# Mutations in a nanobody directed at a Desulfovibrionaceae DUF86 domain-containing protein

Target, a DUF86 domain-containing protein (possibly a single domain of it): MNKTDLGIFKLLDDMRISSERILATLEGQTRESFLDSEASWAAQDIIARRLSIIGEAAASLSRKYPDFCEKHPEIPFRVIIGMRNILVHDYGAIDWMLVWNTIQQDIPPLFAHVCSLMQLLDAD

Starting nanobody, numbered sequentially along the chain: EVQLVESGGGLVQAGGSLRLSCVASGITIENLAMAWYRQPPGNERDWVATIYKEKLLYADSVKGRFTVSRDNAKNTLYLQMNSLEPEDTATYYCWDYIHKIWGQGTLVTVSS

Predicted structure:
């Protein structure tokens, strides 16, 4: 693996780890249980932290390796970066229903896309 | 040439079950990340389920009702759909994350 591919691989691995942690944290959660901040504040904190890490990795990929991002539109880098910006802006204004819906629909495909791209880079 | 061919769709009453198949040719699907998506009439394509190694991941709307699996000997991906609801009406597609190809789709219609 050349130095460029290694740099990309490390940022994808950051996204993979945090996506996997999100999925593990939500295992056994329902929408009702997750939205109950009194009962689920710890899960909400983990999710916000992990989404922020995913957003930082996506931002770094877009800055450092724009050609790679252009070749892989299946990962919605702009949307991921935008989501991170929302999460760090105002803790009291976070729309946890929107977060729940986004995670349930978008994180599992993101995890699979990232894992598949890491597999391609490692097979080199 | 890599191809994915879905089958098993049809008309079913609410509460019924269907099993969809996606036969792959030109690739071996063992160890590949694969998914089912669906497109309801007049809507965008939505993610339904993913299989990656031992990990099985499901959209919130289908958890507990749908099961994704594969048979490596037949090079086939399956979606078992139970307790079907009218909202499950859609064309169902299989997807290969590495080769970025879709199948042609199979229509599932769930009537009240």
């Amino acid at each position: 693996m050349n130095k460029t591919d290694l740099g990309i691989f490390k940022l994808l691995d950051d996204m993979r780890i945090s996506s996997e942690r999100i999925l593990a944290t939500l295992e056994g959660q329902t929408r009702e249980s997750f939205l109950d901040s009194e009962a689920s504040w710890a899960a909400q904190d983990i999710i916000a932290r992990r989404l922020s890490i995913i957003g930082e990795a996506a931002a770094s990929l877009s800055r450092k390796y724009p050609d790679f991002c252009e070749k892989h539109p299946e990962i919605p880098f702009r949307v991921i970066i935008g989501m991170r910006n929302i999460l760090v802006h105002d803790y009291g204004a976070i729309d946890w229903m929107l977060v729940w819906n986004t995670i349930q629909q978008d994180i599992p495909p993101l995890f699979a896309h990232v894992c598949s791209l890491m597999q391609l880079l490692d097979a080199d | 040439e890599v191809q994915l061919v879905e089958s098993g769709g049809g008309l079913v009453q609410a509460g019924g079950s269907l099993r969809l198949s996606c036969v792959a040719s030109g690739i071996t699907i063992e160890n590949l990340a694969m998914a089912w998506y669906r497109q309801p009439p007049g809507n965008e394509r939505d993610w339904v389920a993913t299989i990656y190694k031992e990990k099985l991941l499901y959209a919130d709307s289908v958890k507990g009702r749908f099961t994704v699996s594969r048979d490596n000997a037949k090079n086939t991906l399956y979606l078992q759909m139970n307790s079907l609801e009218p909202e499950d009406t859609a064309t169902y597609y299989c997807w290969d994350y590495i080769h970025k190809i879709w199948g042609q789709g199979t229509l599932v219609t769930v009537s009240s």

All structures are computed, and every binding outcome is a prediction from a modelled interface rather than a measurement.

## K100L

Were the binder to take on K100L, the predicted result would be a large loss of binding. In the starting design, CDR3 residue K100 hydrogen-bonds to target H72 and lies against target E74, forming a salt bridge. Leucine can make neither polar interaction with these loop residues, which may explain why the mutant cannot be placed reliably.

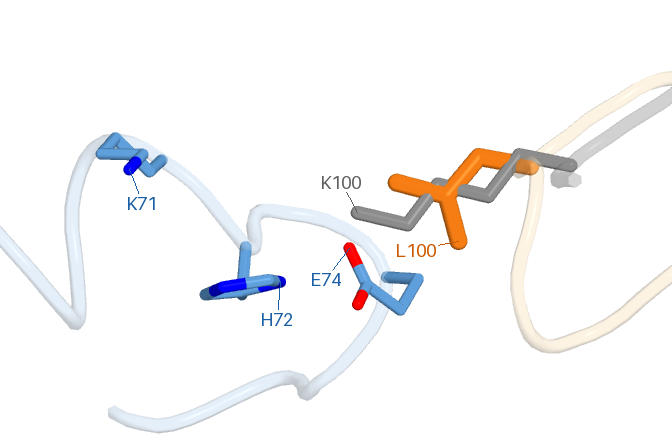
K100L near target K71, H72 and E74, with the old side chain gray, the new one orange and target residues blue. The close-ups each come from a single predicted structure, whose polar contacts are dashed; the discussion ignores those that don't recur across predictions.

## A33V and H99N

This pair likely makes the binder much looser than the running best. A33 in CDR1 only grazes target S116, and H99 in CDR3 has no persistent target contact. The mutant's binding position is uncertain, and these sparse contacts do not explain the loss.

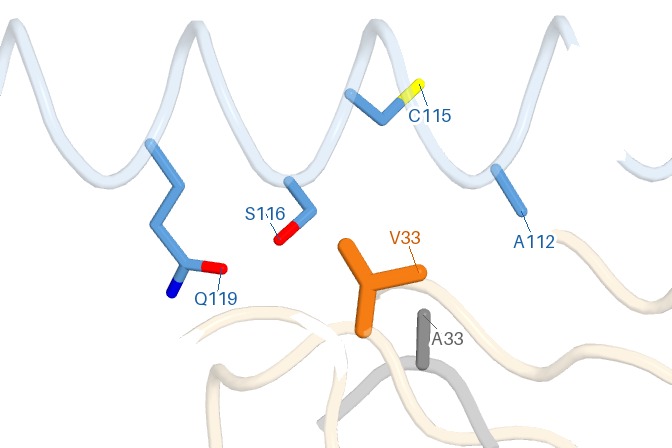
A33V beside target A112, C115, S116 and Q119.

## A33Y and Y97F

Under A33Y and Y97F, the interface is predicted to become much weaker. Y97 in CDR3 rests against target A112 and H113, and phenylalanine keeps its ring but drops the hydroxyl. Tyrosine at binder position 33 adds considerable bulk near target S116. Crowding is plausible, but no dependable complex emerges and either mutation could be responsible.

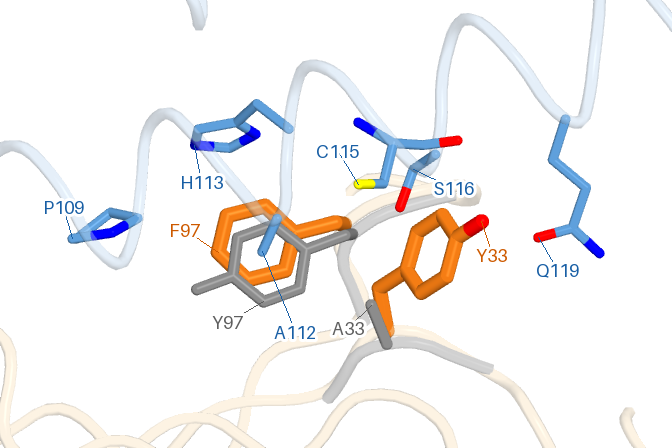
Y97F and A33Y laid onto the earlier design's pose, with target P109, A112, H113, C115, S116 and Q119.

## Y52F and Y97H

With Y52F and Y97H, the expected result is a loss of binding. F52 in CDR2 keeps the tyrosine's contact with target C115. Binder H97 still meets target A112 and H113 and adds a hydrogen bond to H113. The contacts alone therefore do not account for the decline.

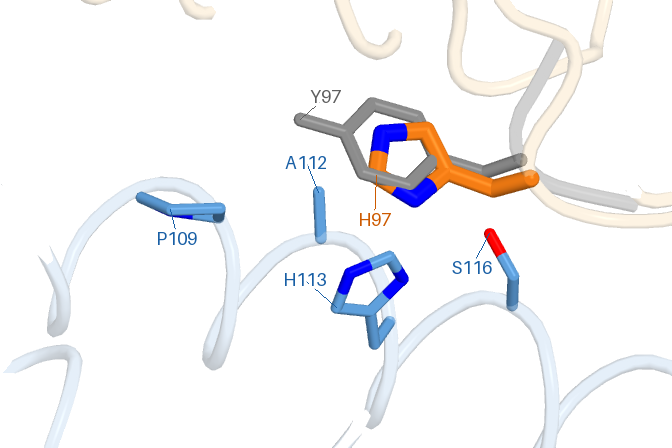
Y97H with target P109, A112, H113 and S116.

## L57F and I98N

These mutations likely loosen binding relative to the running best. In CDR2, F57 retains the leucine's contacts with target L23 and P108 and also reaches F111. In CDR3, I98 lies across target S116, Q119 and L120, whereas N98 only hydrogen-bonds to Q119. The lost nonpolar cover may outweigh the gains, although neither mutation is isolated.

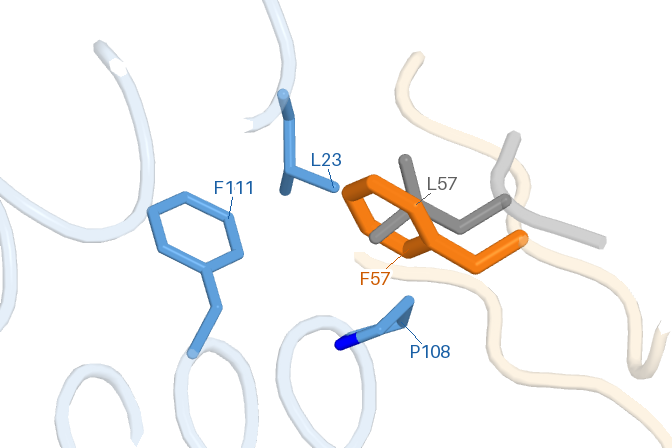
L57F with target L23, P108 and F111.

## K55L

Under K55L, the modelled interface becomes far weaker. K55 in CDR2 forms a salt bridge with target E20 and leans against target F111. Leucine is shorter and uncharged, and the mutant finds no well-defined position, suggesting that a long, basic side chain suits this site.

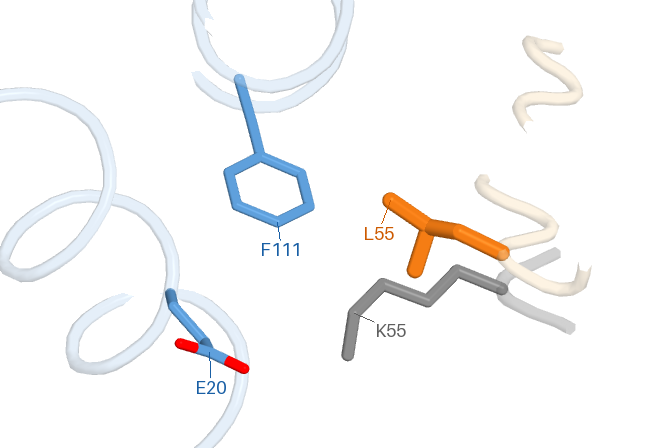
K55L near target E20 and F111.

## L56T and I98N

Were the binder to acquire L56T and I98N, a large loss of binding would be expected. L56 in CDR2 makes no lasting target contact, while I98 covers target S116, Q119 and L120. The mutant cannot be placed with confidence. A second decline involving N98 hints that the position prefers a hydrophobic residue, though T56 may contribute.

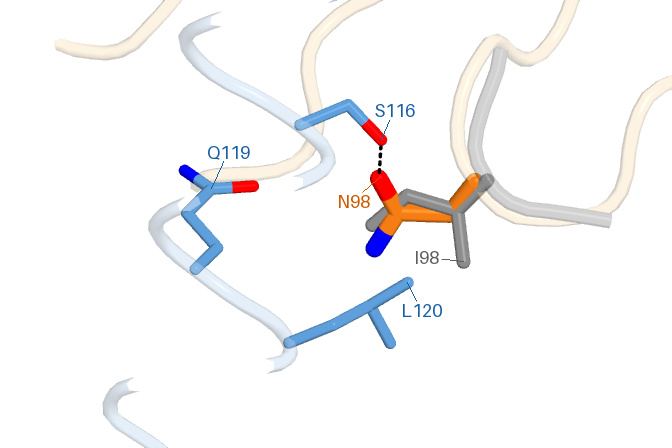
I98N with target S116, Q119 and L120.

## A33P and L56K

A33P with L56K likely gives a much looser binder than the running best. Binder A33 only brushes target S116 and binder L56 has no regular partner, so lost contacts explain little. Proline restricts the backbone and removes its amide hydrogen, which could disturb CDR1, but the modelled arrangement is too uncertain to tell.

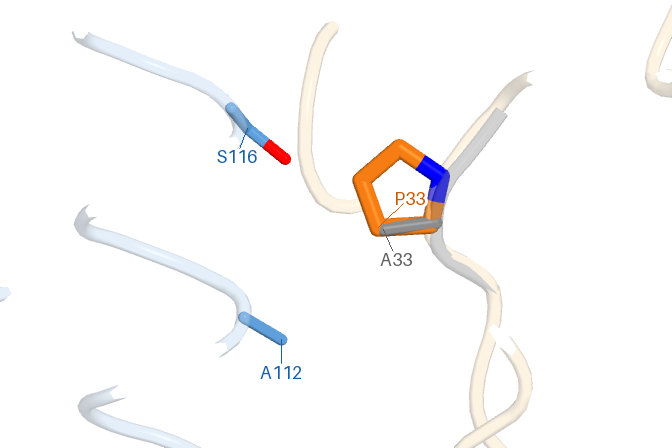
A33P laid onto the earlier design's pose, with target A112 and S116.

## A59E

Under A59E, the interface is predicted to weaken. A59 in CDR2 sits at the fringe of target Q104 and Q105, and glutamate keeps only a faint contact with Q105. A charge that gains no partner may be costly so near the interface.

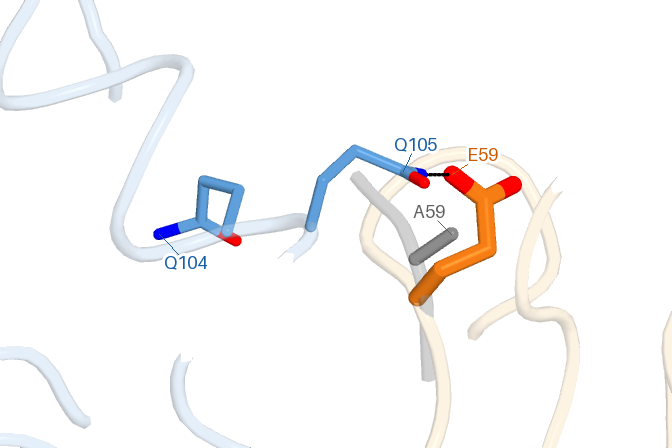
A59E beside target Q104 and Q105.

## Y52L

Were the binder to adopt Y52L, the predicted result would be improved binding. Binder L52 trades the tyrosine's contact with target C115 for contacts with F111 and A112, a nonpolar patch suited to leucine. The salt bridge between binder K55 and target E20 disappears, so the new packing apparently compensates for it. This mutant becomes the running best.

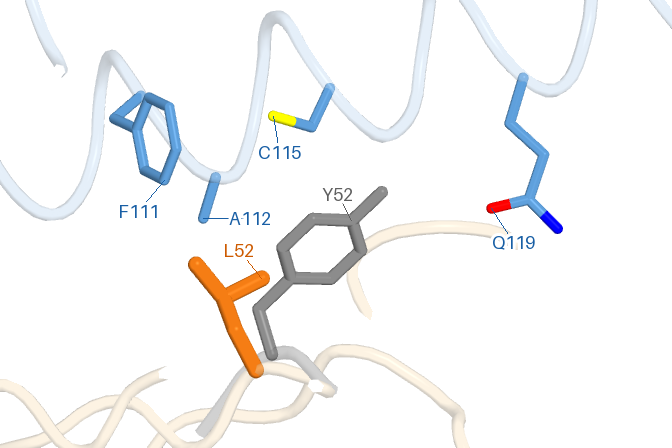
Y52L with target F111, A112, C115 and Q119.

## T50S and Y97K

This pair likely leaves the binder far looser than the running best, which now carries L52. T50 in CDR2 only skims target A112, whereas binder Y97 lies against target A112 and H113. Exchanging that broad ring for a flexible, charged chain is a plausible cause, but serine's share is unknown and the mutant has no reliable placement.

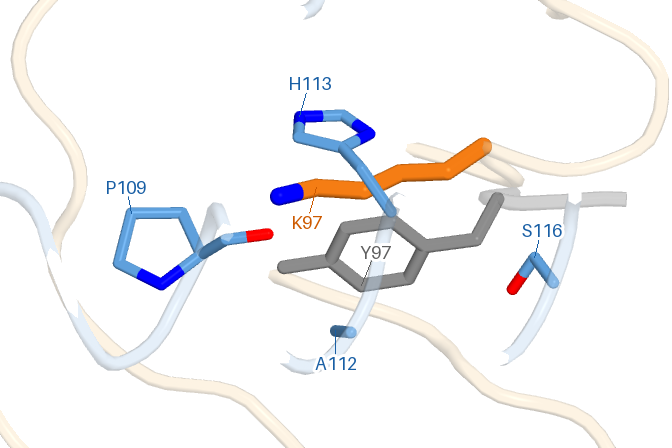
Y97K laid onto the earlier design's pose, with target P109, A112, H113 and S116.

## Y97H

Under Y97H alone, the computed interface becomes weaker. As before, histidine keeps the contacts with target A112 and H113 and gains a hydrogen bond to H113. This mutant isolates the change and suggests that the larger tyrosine ring is worth more here than the added bond.

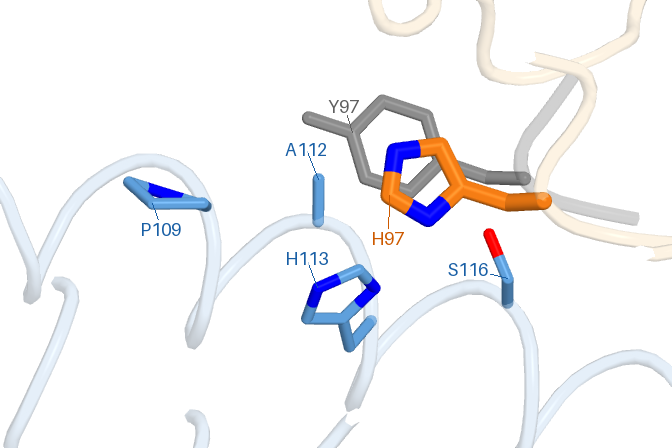
Y97H with target P109, A112, H113 and S116.

## K55R and I98L

With K55R and I98L, the expected result is an improvement in binding. Binder K55 has been contacting only target F111, and arginine, with its longer reach, instead restores the salt bridge to target E20. Binder L98 preserves the isoleucine's contacts with target S116, Q119 and L120. Framework residue D60 also gains a hydrogen bond to target W100. The recovered charge pair is an appealing explanation, but neither mutation is tested alone. Both are carried into the running best.

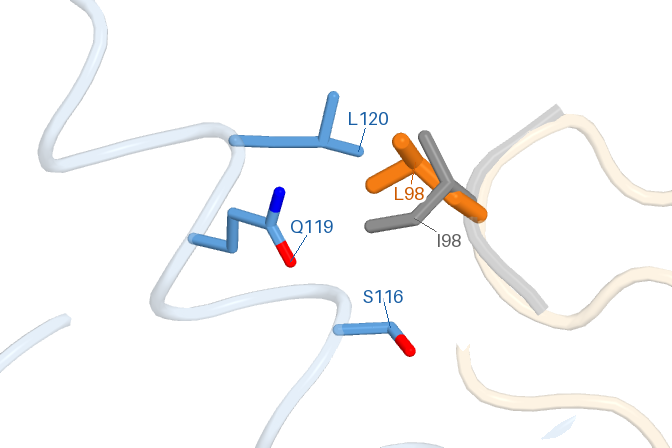
I98L with target S116, Q119 and L120.

## A59R and K100I

These mutations likely make the binder much looser than the running best. Binder R59 turns a marginal contact into a hydrogen bond with target Q105. Binder I100 still touches target E74 but loses the salt bridge to it and the hydrogen bond to target H72. The framework also loses hydrogen bonds, from D60 to target W100 and from K63 to target Q104. The decline agrees with K100L, although R59 may also unsettle its framework neighbours.

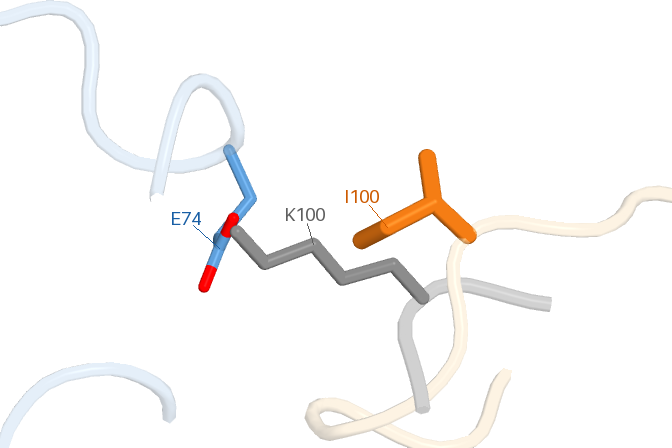
K100I beside target E74, with the old binder laid onto the new pose.

## A33P and Y97V

Under A33P and Y97V, the interface is expected to become much weaker, and the model does not settle on a binding position. Valine probably covers less of target A112 and H113 than binder Y97 does. Binder P33, near target S116, also appears in an earlier large decline, so the two effects cannot be separated.

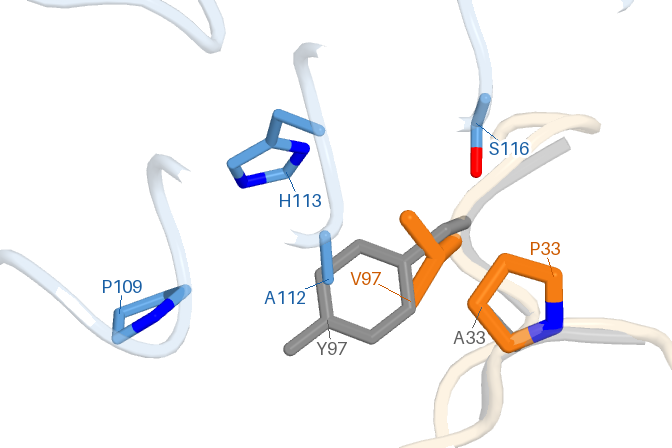
Y97V and A33P laid onto the earlier design's pose, with target P109, A112, H113 and S116.

## L57I and W95A

Were the binder to take on L57I and W95A, the predicted loss of binding would be large. Binder L57 now contacts only target P108, and W95 in CDR3 rests against target H113. No trustworthy complex is obtained. Removing the tryptophan ring is the more drastic change and the likelier cause, though isoleucine's different branching could also matter.

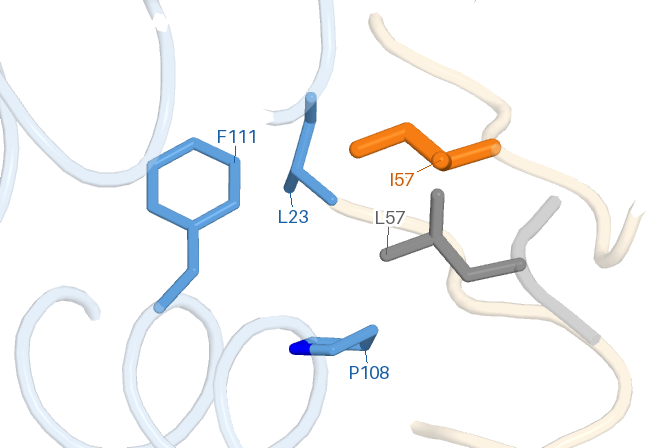
L57I with target L23, P108 and F111.

## L32N and L52Y

This pair likely makes the binder tighter than the running best. The restored binder Y52 contacts target F111 and C115, where leucine contacts F111 and A112. Position 32 in CDR1 has no consistent target contact as either residue, so any effect of asparagine is presumably indirect. The earlier advantage of leucine at binder position 52 may depend on its neighbours, or N32 may supply this gain. Both mutations are carried forward.

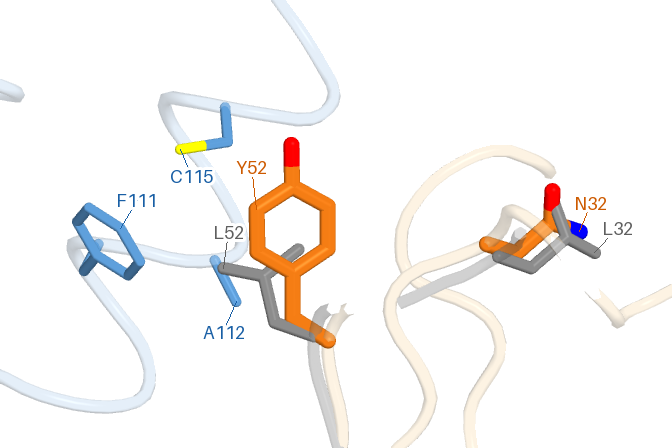
L52Y and L32N with target F111, A112 and C115.

## Y97L and K100R

Under Y97L and K100R, the modelled interface becomes far weaker and the binder's position uncertain. Binder Y97 now spans target P109, A112 and H113, a surface that leucine may cover poorly. Arginine keeps the charge of binder K100 but may not reproduce its fit to target H72 and E74. Either change could account for the loss.

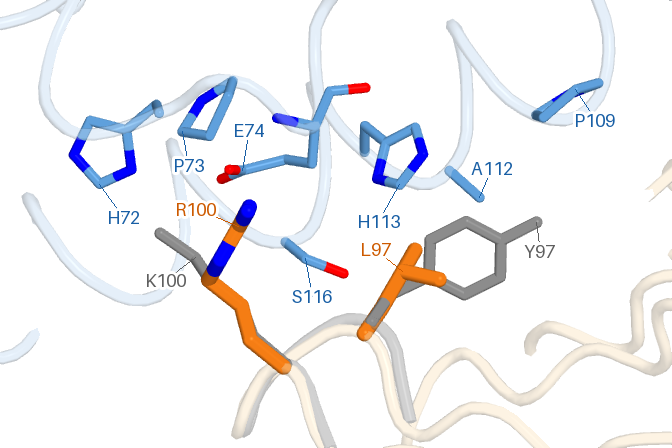
K100R and Y97L laid onto the earlier design's pose, with target H72, P73, E74, P109, A112, H113 and S116.

## R55G

With R55G, a large loss of binding is predicted, and no clear binding position remains. Glycine removes the side chain that pairs with target E20 and may make CDR2 more flexible. Together with K55L, this suggests a need for a long, basic residue, even though the Y52L mutant manages without the salt bridge itself.

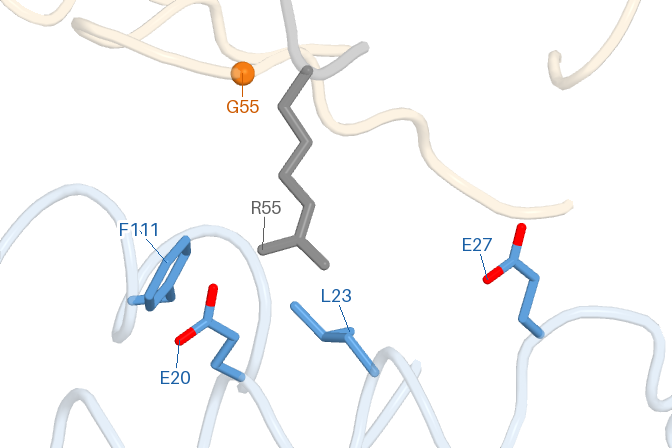
R55G with target E20, L23, E27 and F111.

## Final design and target preferences

The best design overall carries L32N, K55R and I98L, with position 52 returned to tyrosine. Its interface is modelled with confidence, and it is predicted to bind far better than the starting nanobody.

Final sequence: EVQLVESGGGLVQAGGSLRLSCVASGITIENNAMAWYRQPPGNERDWVATIYKERLLYADSVKGRFTVSRDNAKNTLYLQMNSLEPEDTATYYCWDYLHKIWGQGTLVTVSS

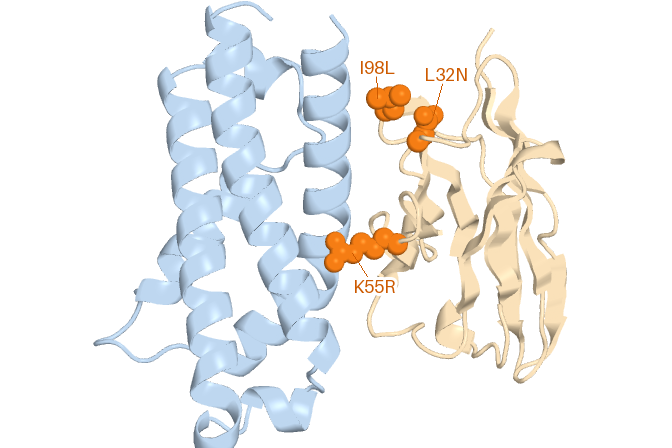
The final complex, with the target pale blue, the binder pale orange and side chains that differ from the start as orange spheres.

The predictions favor aromatic and nonpolar side chains along the target's helical surface from P108 to L120. In CDR3, Y97 covers target P109, A112 and H113, W95 meets H113, and L98 lies across S116, Q119 and L120. In CDR2, L57 contacts target P108, and position 52 accepts tyrosine or leucine near target F111. They also favor basic residues at the acidic sites, with binder R55 facing target E20 and binder K100 engaging target E74 and H72.

The framework contributes too, though these positions are never mutated. W47 lies against target Q105, P108 and P109 and makes a backbone hydrogen bond to Q105. K63 hydrogen-bonds to target Q104, and D60 touches Q104 and forms a salt bridge with target R31.

The predictions disfavor uncharged residues at binder positions 55 and 100, glutamate at 59, and trading hydrophobic cover for a hydrogen bond, as in Y97H. Every mutant that replaces binder Y97, A33 or W95, or introduces N98, is also predicted to bind less well, although apart from Y97H that evidence comes from paired mutations.